User: The target is an ABM domain-containing protein from Acidimicrobiales, possibly just one domain of the full protein.

Target sequence: MDVSTIAIATFRCSPEGRSALTDFLSGEEGLSVTRAYEGAIRIETLLSNDSDDVILYEEWESVEHHQAYLGWRVETGLADFMSSNGIEFEISYHELSSI

The starting design is this minibinder: NSSSSLSEKKKAVIKRFFAAIILLAATSPSSGASEIQRLALEYYKKADTEENREEALNRVKELYEKVKDDPELKEKYDERAEEMKEELEKLQ

The two are predicted to dock like this:
């Protein structure tokens, strides 16, 4: 199947949590690792103007590729990071439309 | 290690269980998912410093029951998370 998926990851943060998250995402263990992970196609970071949310717009070869990546992250440090910084996240999957 | 103490190996299994629940809650549209994620993150953090085996296992049981009581989350509760839960029960 050649149809990719879009994952929208919304991280709900405090101001301090957002600063910590953006530092992590920009560092050596952050999105450079994500972009090199099996199935990752394109990652864009959106910093909300009206809240402290950080939103990742992520294109992956499949839902399964993203879920494998996310599981690896949660078990290798993301859960520790989120719990320490009071961060929660929500993930939704989408299909790009030709509209 | 006392009979009521929590070993580092058991802490790792407990944390993996909470991590699995965090992921389940994050990818589910359930109205109860936000509370379950918040608790799992809290309990994941507490597992780092919790030395009382009974308290740690009670938190596992609490989250398990919350997931099983949620119609949408129980549908997605997977075989791997169940295996981790069963491994923890054998450690009681």
């Amino acid at each position: 199947m050649d149809v990719s998926t879009i994952a929208i990851a919304t991280f709900r943060c405090s101001p301090e949590g957002r600063s910590a998250l953006t530092d992590f995402l920009s560092g050596e263990e952050g999105l450079s690792v994500t972009r090199a992970y099996e199935g990752a196609i394109r990652i864009e970071t959106l910093l909300s103007n009206d809240s402290d949310d950080v939103i990742l717009y992520e294109e992956w070869e499949s839902v399964e590729h993203h879920q494998a990546y996310l599981g690896w992250r949660v078990e290798t440090g993301l859960a520790d990071f989120m719990s320490s910084n009071g961060i929660e996240f929500e993930i939704s999957y989408h299909e790009l439309s030709s509209i | 290690n006392s009979s009521s103490s929590l070993s580092e190996k058991k802490k790792a299994v407990i944390k993996r269980f909470f991590a699995a629940i965090i992921l389940l809650a994050a990818t589910s549209p359930s109205s109860g998912a936000s509370e379950i994620q918040r608790l799992a993150l809290e309990y994941y953090k507490k597992a780092d410093t919790e030395e009382n085996r009974e308290e740690a296992l009670n938190r596992v049981k609490e989250l398990y029951e919350k997931v099983k009581d949620d119609p949408e989350l129980k549908e997605k509760y997977d075989e791997r998370a169940e295996e981790m839960k069963e491994e923890l029960e054998k450690l009681q």

Where on the target does it sit?

Reply: The site spans a helical stretch of the target, including L70, V74, E75, A79, D80, M82 and S83, then loop residue I87 and a strand from E88 to Y93, with R12 on another strand. The binder faces it with helices 1 and 2. All structures and binding effects here are computed, and none has been checked by experiment. Each variant is compared with the parent sequence, meaning the best design up to that point.

User: What does A to R at position 26, in binder helix 1, do?

Reply: Predicted affinity decreases sharply. A26 rests against target F89 and forms a backbone-to-backbone hydrogen bond with I91. With arginine, no reliable bound structure emerges, plausibly because a long, charged side chain cannot fit where the backbones come so close.

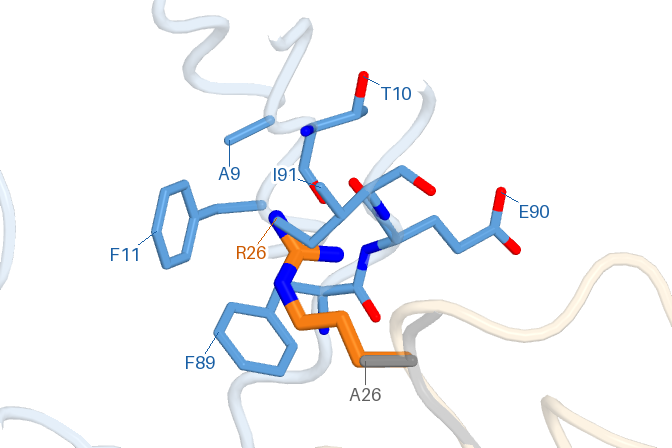
A to R at position 26, overlaid on the parent's pose near target F89, E90 and I91, with the old side chain gray, the new one orange and target residues blue. Only one of the repeated predictions is pictured each time, with dashes for its possible hydrogen bonds; the description keeps to bonds found in a majority of the models.

User: And S to Y at position 34, in helix 2?

Reply: Predicted affinity is lower. Serine only grazes target R12 and E88, whereas tyrosine lies against both. However, the salt bridge from binder K15 to target D80 disappears, so the added bulk may shift the binder at a cost elsewhere.

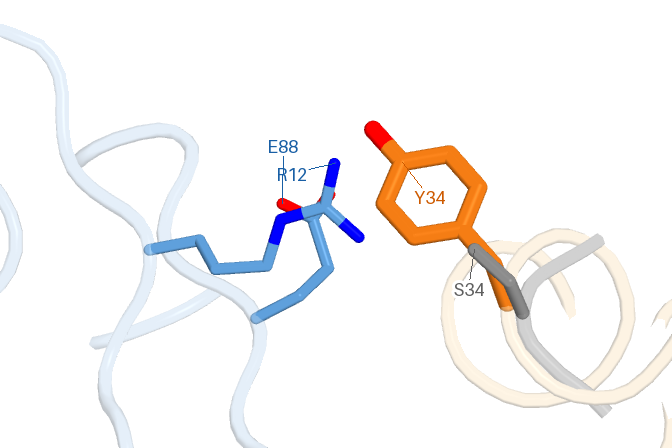
S to Y at position 34, with target R12 and E88.

User: What about Y to N at position 44 together with D to N at position 48, both in helix 2?

Reply: Predicted affinity increases, and this variant becomes the parent sequence. Y44 lay against target A79 and D80, while D48 put a negative charge beside D80. Each asparagine now hydrogen-bonds to D80. Binder R16 also gains a salt bridge with target E75, though L41 loses contact with S83. Neutral hydrogen-bond donors probably suit the acidic D80, but this variant cannot divide the credit between the swaps.

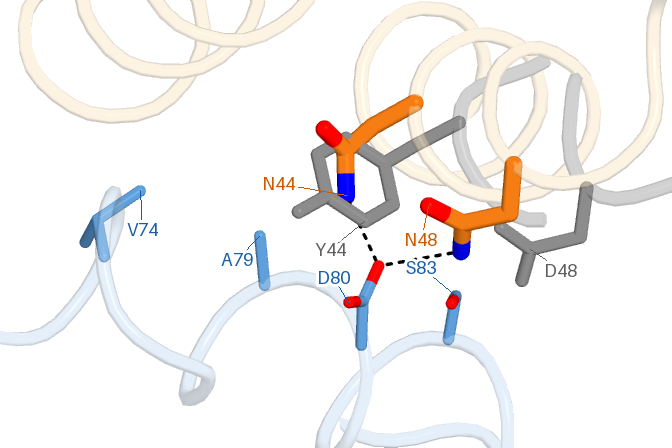
Y to N at position 44 and D to N at position 48, with target V74, A79, D80 and S83.

User: How does A to K at position 20, in helix 1, fare?

Reply: It raises predicted affinity, so K20 joins the parent sequence. Alanine had no consistent partner, but lysine reaches target E75. Their opposite charges may help, although no salt bridge is modeled between them. Binder N44 adds a hydrogen bond to target S83, while R16 loses its salt bridge to E75 and I22 its contact with F89.

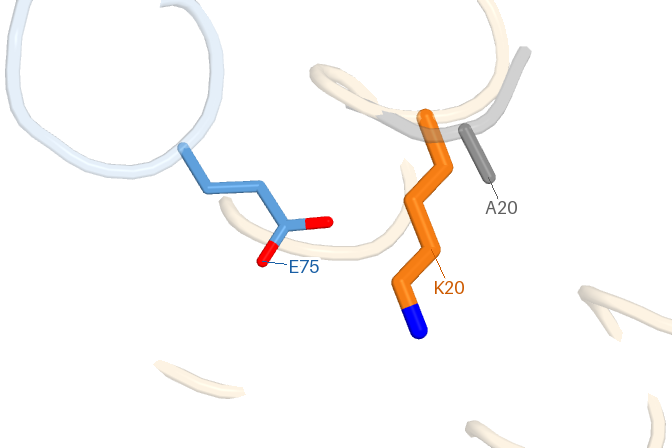
A to K at position 20, with target E75.

User: What happens with A to P at position 26?

Reply: Predicted affinity is much lower, and the complex cannot be modeled with confidence. Proline lacks a backbone amide hydrogen and strains helices, so it could disturb both the fit against target F89 and the backbone pairing with I91.

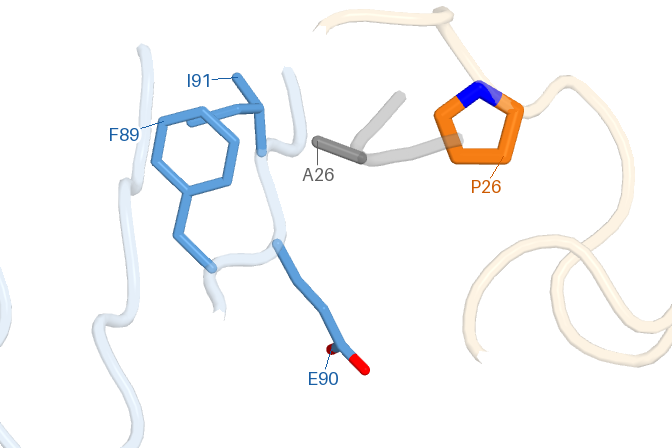
A to P at position 26, overlaid on the parent's pose beside target F89, E90 and I91.

User: And I to P at position 22, also in helix 1?

Reply: There is a large decrease in predicted affinity, with no dependable binding pose. I22 only brushes target A79 and F89, so lost packing seems an insufficient explanation. More likely, proline distorts the helix that carries A26.

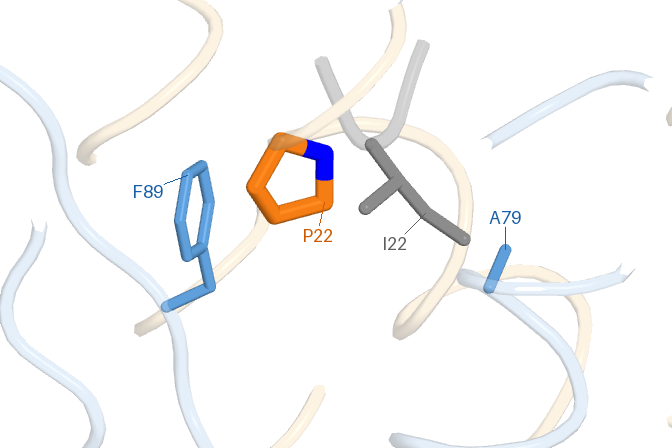
I to P at position 22, with target A79 and F89.

User: What does L to W at position 41, in helix 2, do?

Reply: Predicted affinity falls steeply. L41 nestles against target M82 and E88, and has a hydrogen bond to S83 involving backbone. The tryptophan variant has no convincing placement on the target, suggesting that its rings are too large for this space.

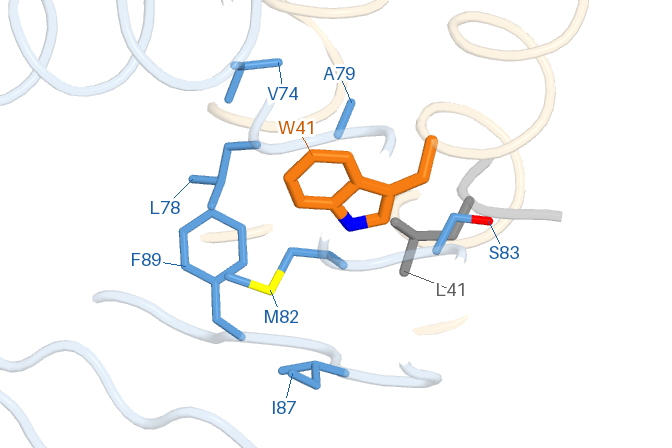
L to W at position 41, with target residues including M82, S83, I87 and F89.

User: How about K to W at position 45, a helical turn further on?

Reply: Predicted affinity is essentially unchanged, and the parent sequence keeps K45. Lysine touches target S83, while tryptophan spreads over D80, S83 and S84. Other contacts appear, including binder I22 with target V74 and a hydrogen bond from N48 to D80, which the parent at this stage lacks. But K20 leaves E75, Q37 leaves E88, and N44 loses its bond to S83. The gains and losses seem to cancel.

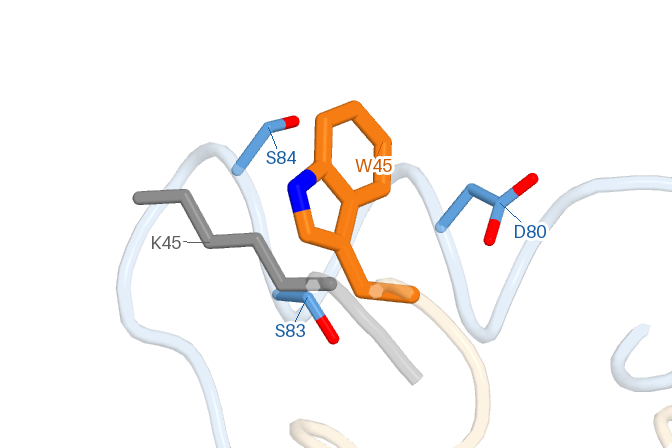
K to W at position 45, with target D80, S83 and S84.

User: What does A to R at position 26 do in the current parent sequence?

Reply: Predicted affinity is again far lower, without a trustworthy pose. The swaps at 20, 44 and 48 apparently cannot make up for disturbing alanine's close fit against target F89 and I91.

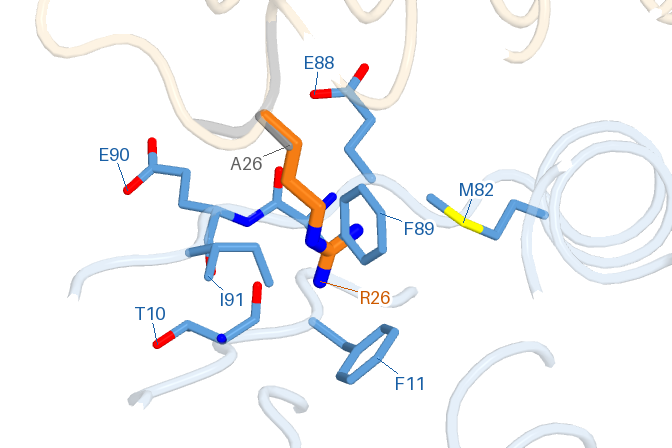
A to R at position 26, overlaid on the parent's pose near target M82, F89, E90 and I91.

User: And L to Q at position 41 with K to R at position 45?

Reply: The pair decreases predicted affinity. Glutamine hydrogen-bonds to the backbone of target I87 but gives up leucine's packing on M82 and E88. Arginine only skims S83 and S84, where lysine sat against S83. Binder N44 also loses its hydrogen bonds to D80 and S83. Losing nonpolar packing may matter, but neither swap can be blamed alone.

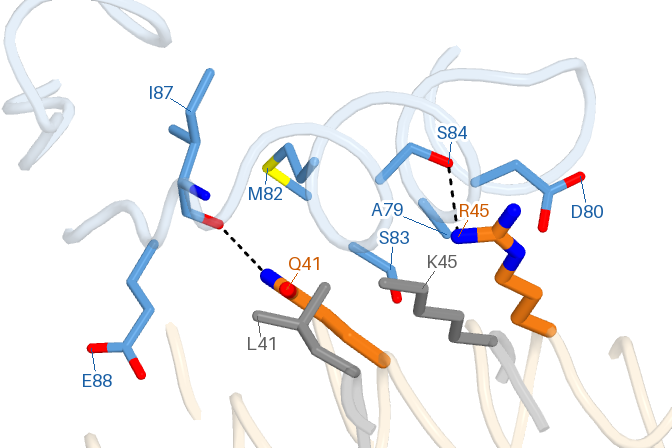
L to Q at position 41 and K to R at position 45, with target residues including M82, S83, S84, I87 and E88.

User: What about A to V at position 26?

Reply: Predicted affinity decreases greatly, even though valine keeps the contact with target F89 and the backbone bond to I91. The losses lie in helix 2, where L41 gives up its bond to S83 and its packing on E88, and N44 its bond to D80. Even a small branched side chain may push the binder out of place. Together with arginine and proline, this suggests that position 26 has very little room.

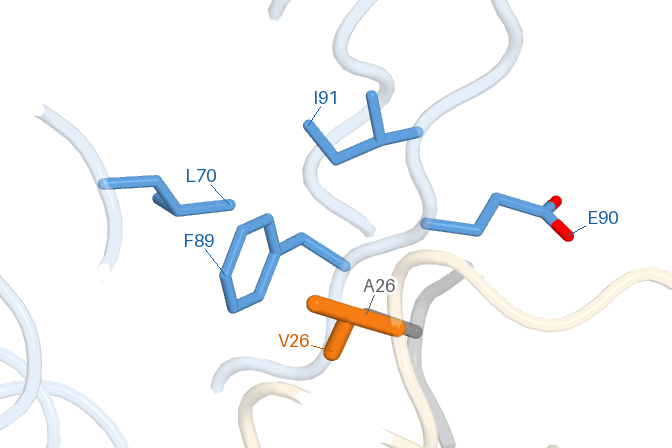
A to V at position 26, with target L70, F89, E90 and I91.

User: What if the binder takes N to Y at position 44, restoring the starting residue?

Reply: Predicted affinity is far lower. Tyrosine trades asparagine's hydrogen bonds to target D80 and S83 for packing on A79 and D80. Binder N48 gains a bond to D80, but K15 loses its salt bridge there, and A19 and K20 come away from E75. With N48 held constant, this shows that N44 matters in its own right, perhaps because a compact side chain lets helix 1 sit close.

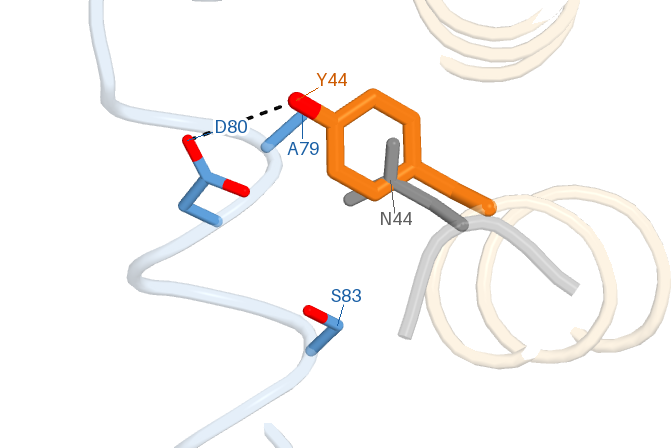
N to Y at position 44, with target A79, D80 and S83.

User: How do A to G at position 19, in helix 1, and L to Y at position 41 fare together?

Reply: They bring a steep drop in predicted affinity and leave the pose uncertain. In the parent sequence, A19 touches target V74 and E75, and L41 touches M82 and E88. Glycine may loosen the helix, and tyrosine may crowd position 41 as tryptophan seems to, but their effects cannot be separated.

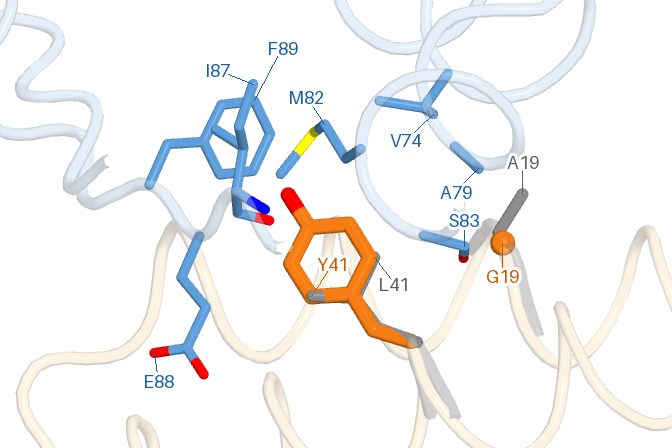
A to G at position 19 and L to Y at position 41, overlaid on the parent's pose near target V74, M82, S83 and E88.

User: And L to I at position 23, in helix 1?

Reply: Predicted affinity holds about level, so leucine stays. Both similarly sized side chains lie against target L70 and V74. Elsewhere, contacts are reshuffled: binder I22 reaches F89 and S34 hydrogen-bonds to E88, while K20 leaves E75 and L41 exchanges its contacts with S83 and E88 for A79.

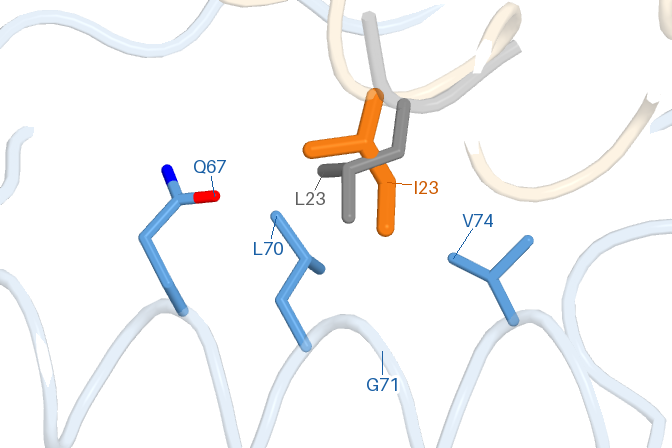
L to I at position 23, with target Q67, L70, G71 and V74.

User: What does L to G at position 23 do?

Reply: Predicted affinity is higher, making this variant the parent sequence. Glycine has almost none of leucine's contact with target L70 and V74, and binder Q37 leaves E88. In return, I22 meets A79, A26 packs against I91, and N48 hydrogen-bonds to D80. Glycine usually destabilizes helices, but here removing bulk may let neighboring residues settle closer, which isoleucine would not allow.

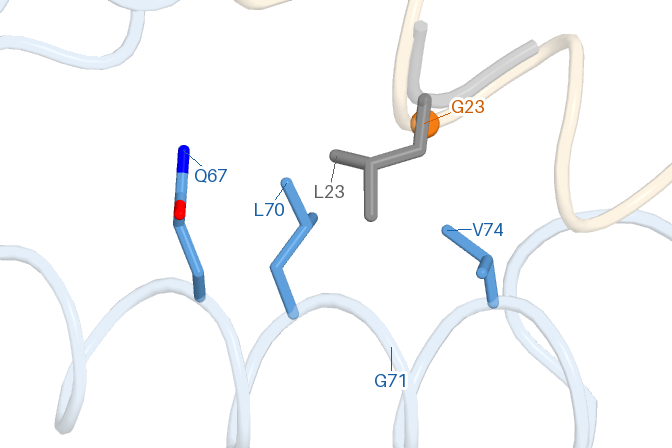
L to G at position 23, with target Q67, L70, G71 and V74.

User: With G23 in place, what does N to Y at position 44 do?

Reply: Predicted affinity decreases, and N44 stays. This time tyrosine hydrogen-bonds to target D80 as well as packing on A79 and D80, but the bond to S83 is gone. Binder K15 again loses its salt bridge, A19 leaves V74, and A26 loses its packing on I91. The ring once more appears to unsettle helix 1.

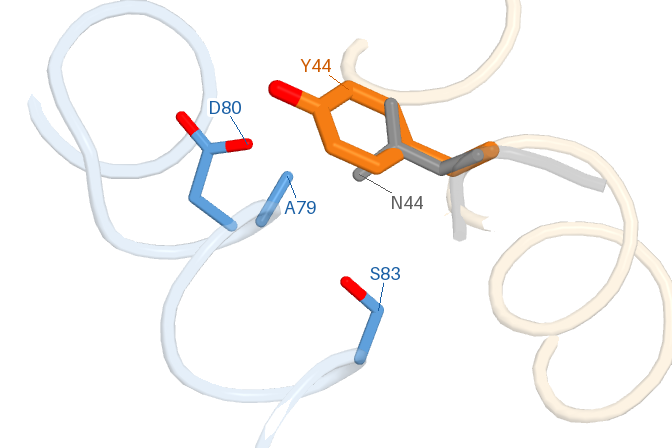
N to Y at position 44, with target A79, D80 and S83.

User: Which design comes out best overall?

Reply: It combines A to K at position 20, L to G at position 23, Y to N at position 44 and D to N at position 48. Its predicted affinity is far higher than that of the starting design, and its interface is modeled with confidence.

Final sequence: NSSSSLSEKKKAVIKRFFAKIIGLAATSPSSGASEIQRLALEYNKKANTEENREEALNRVKELYEKVKDDPELKEKYDERAEEMKEELEKLQ

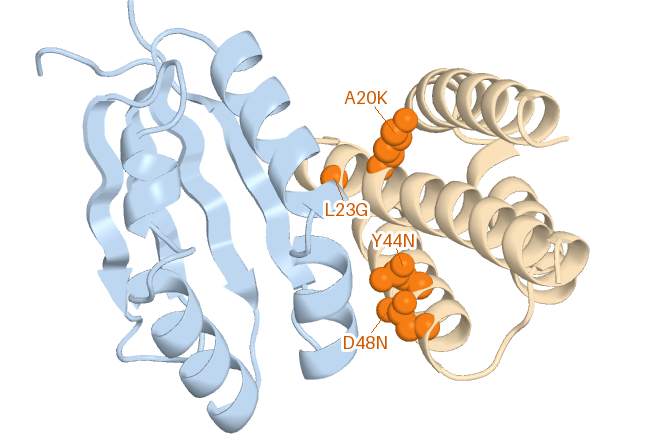
The whole final complex, with the target pale blue, the binder pale orange and side chains that differ from the start as orange spheres.

User: What does this target want from a binder?

Reply: The predictions favor a close fit along the target's strand. Binder A26 pairs with the backbone of I91 and packs against F89, T27 touches I91 and Y93, and Q37 hydrogen-bonds to the backbone of F89. Against target M82, they favor a medium-sized nonpolar residue, L41.

Around the target's acidic residues, they favor positive charges and neutral hydrogen-bond donors: K15, N44 and N48 at D80, and R16 and K20 at E75. N48 is never tested alone, so its own share is unclear. Facing target L70 and V74, glycine at binder position 23 is preferred to leucine or isoleucine, while position 45 tolerates lysine or tryptophan.

The predictions argue against anything larger than alanine at 26, proline at 22, tryptophan at 41, tyrosine at 34 or 44, and probably a negative charge next to target D80. Added bulk that makes local contacts often costs others across the interface.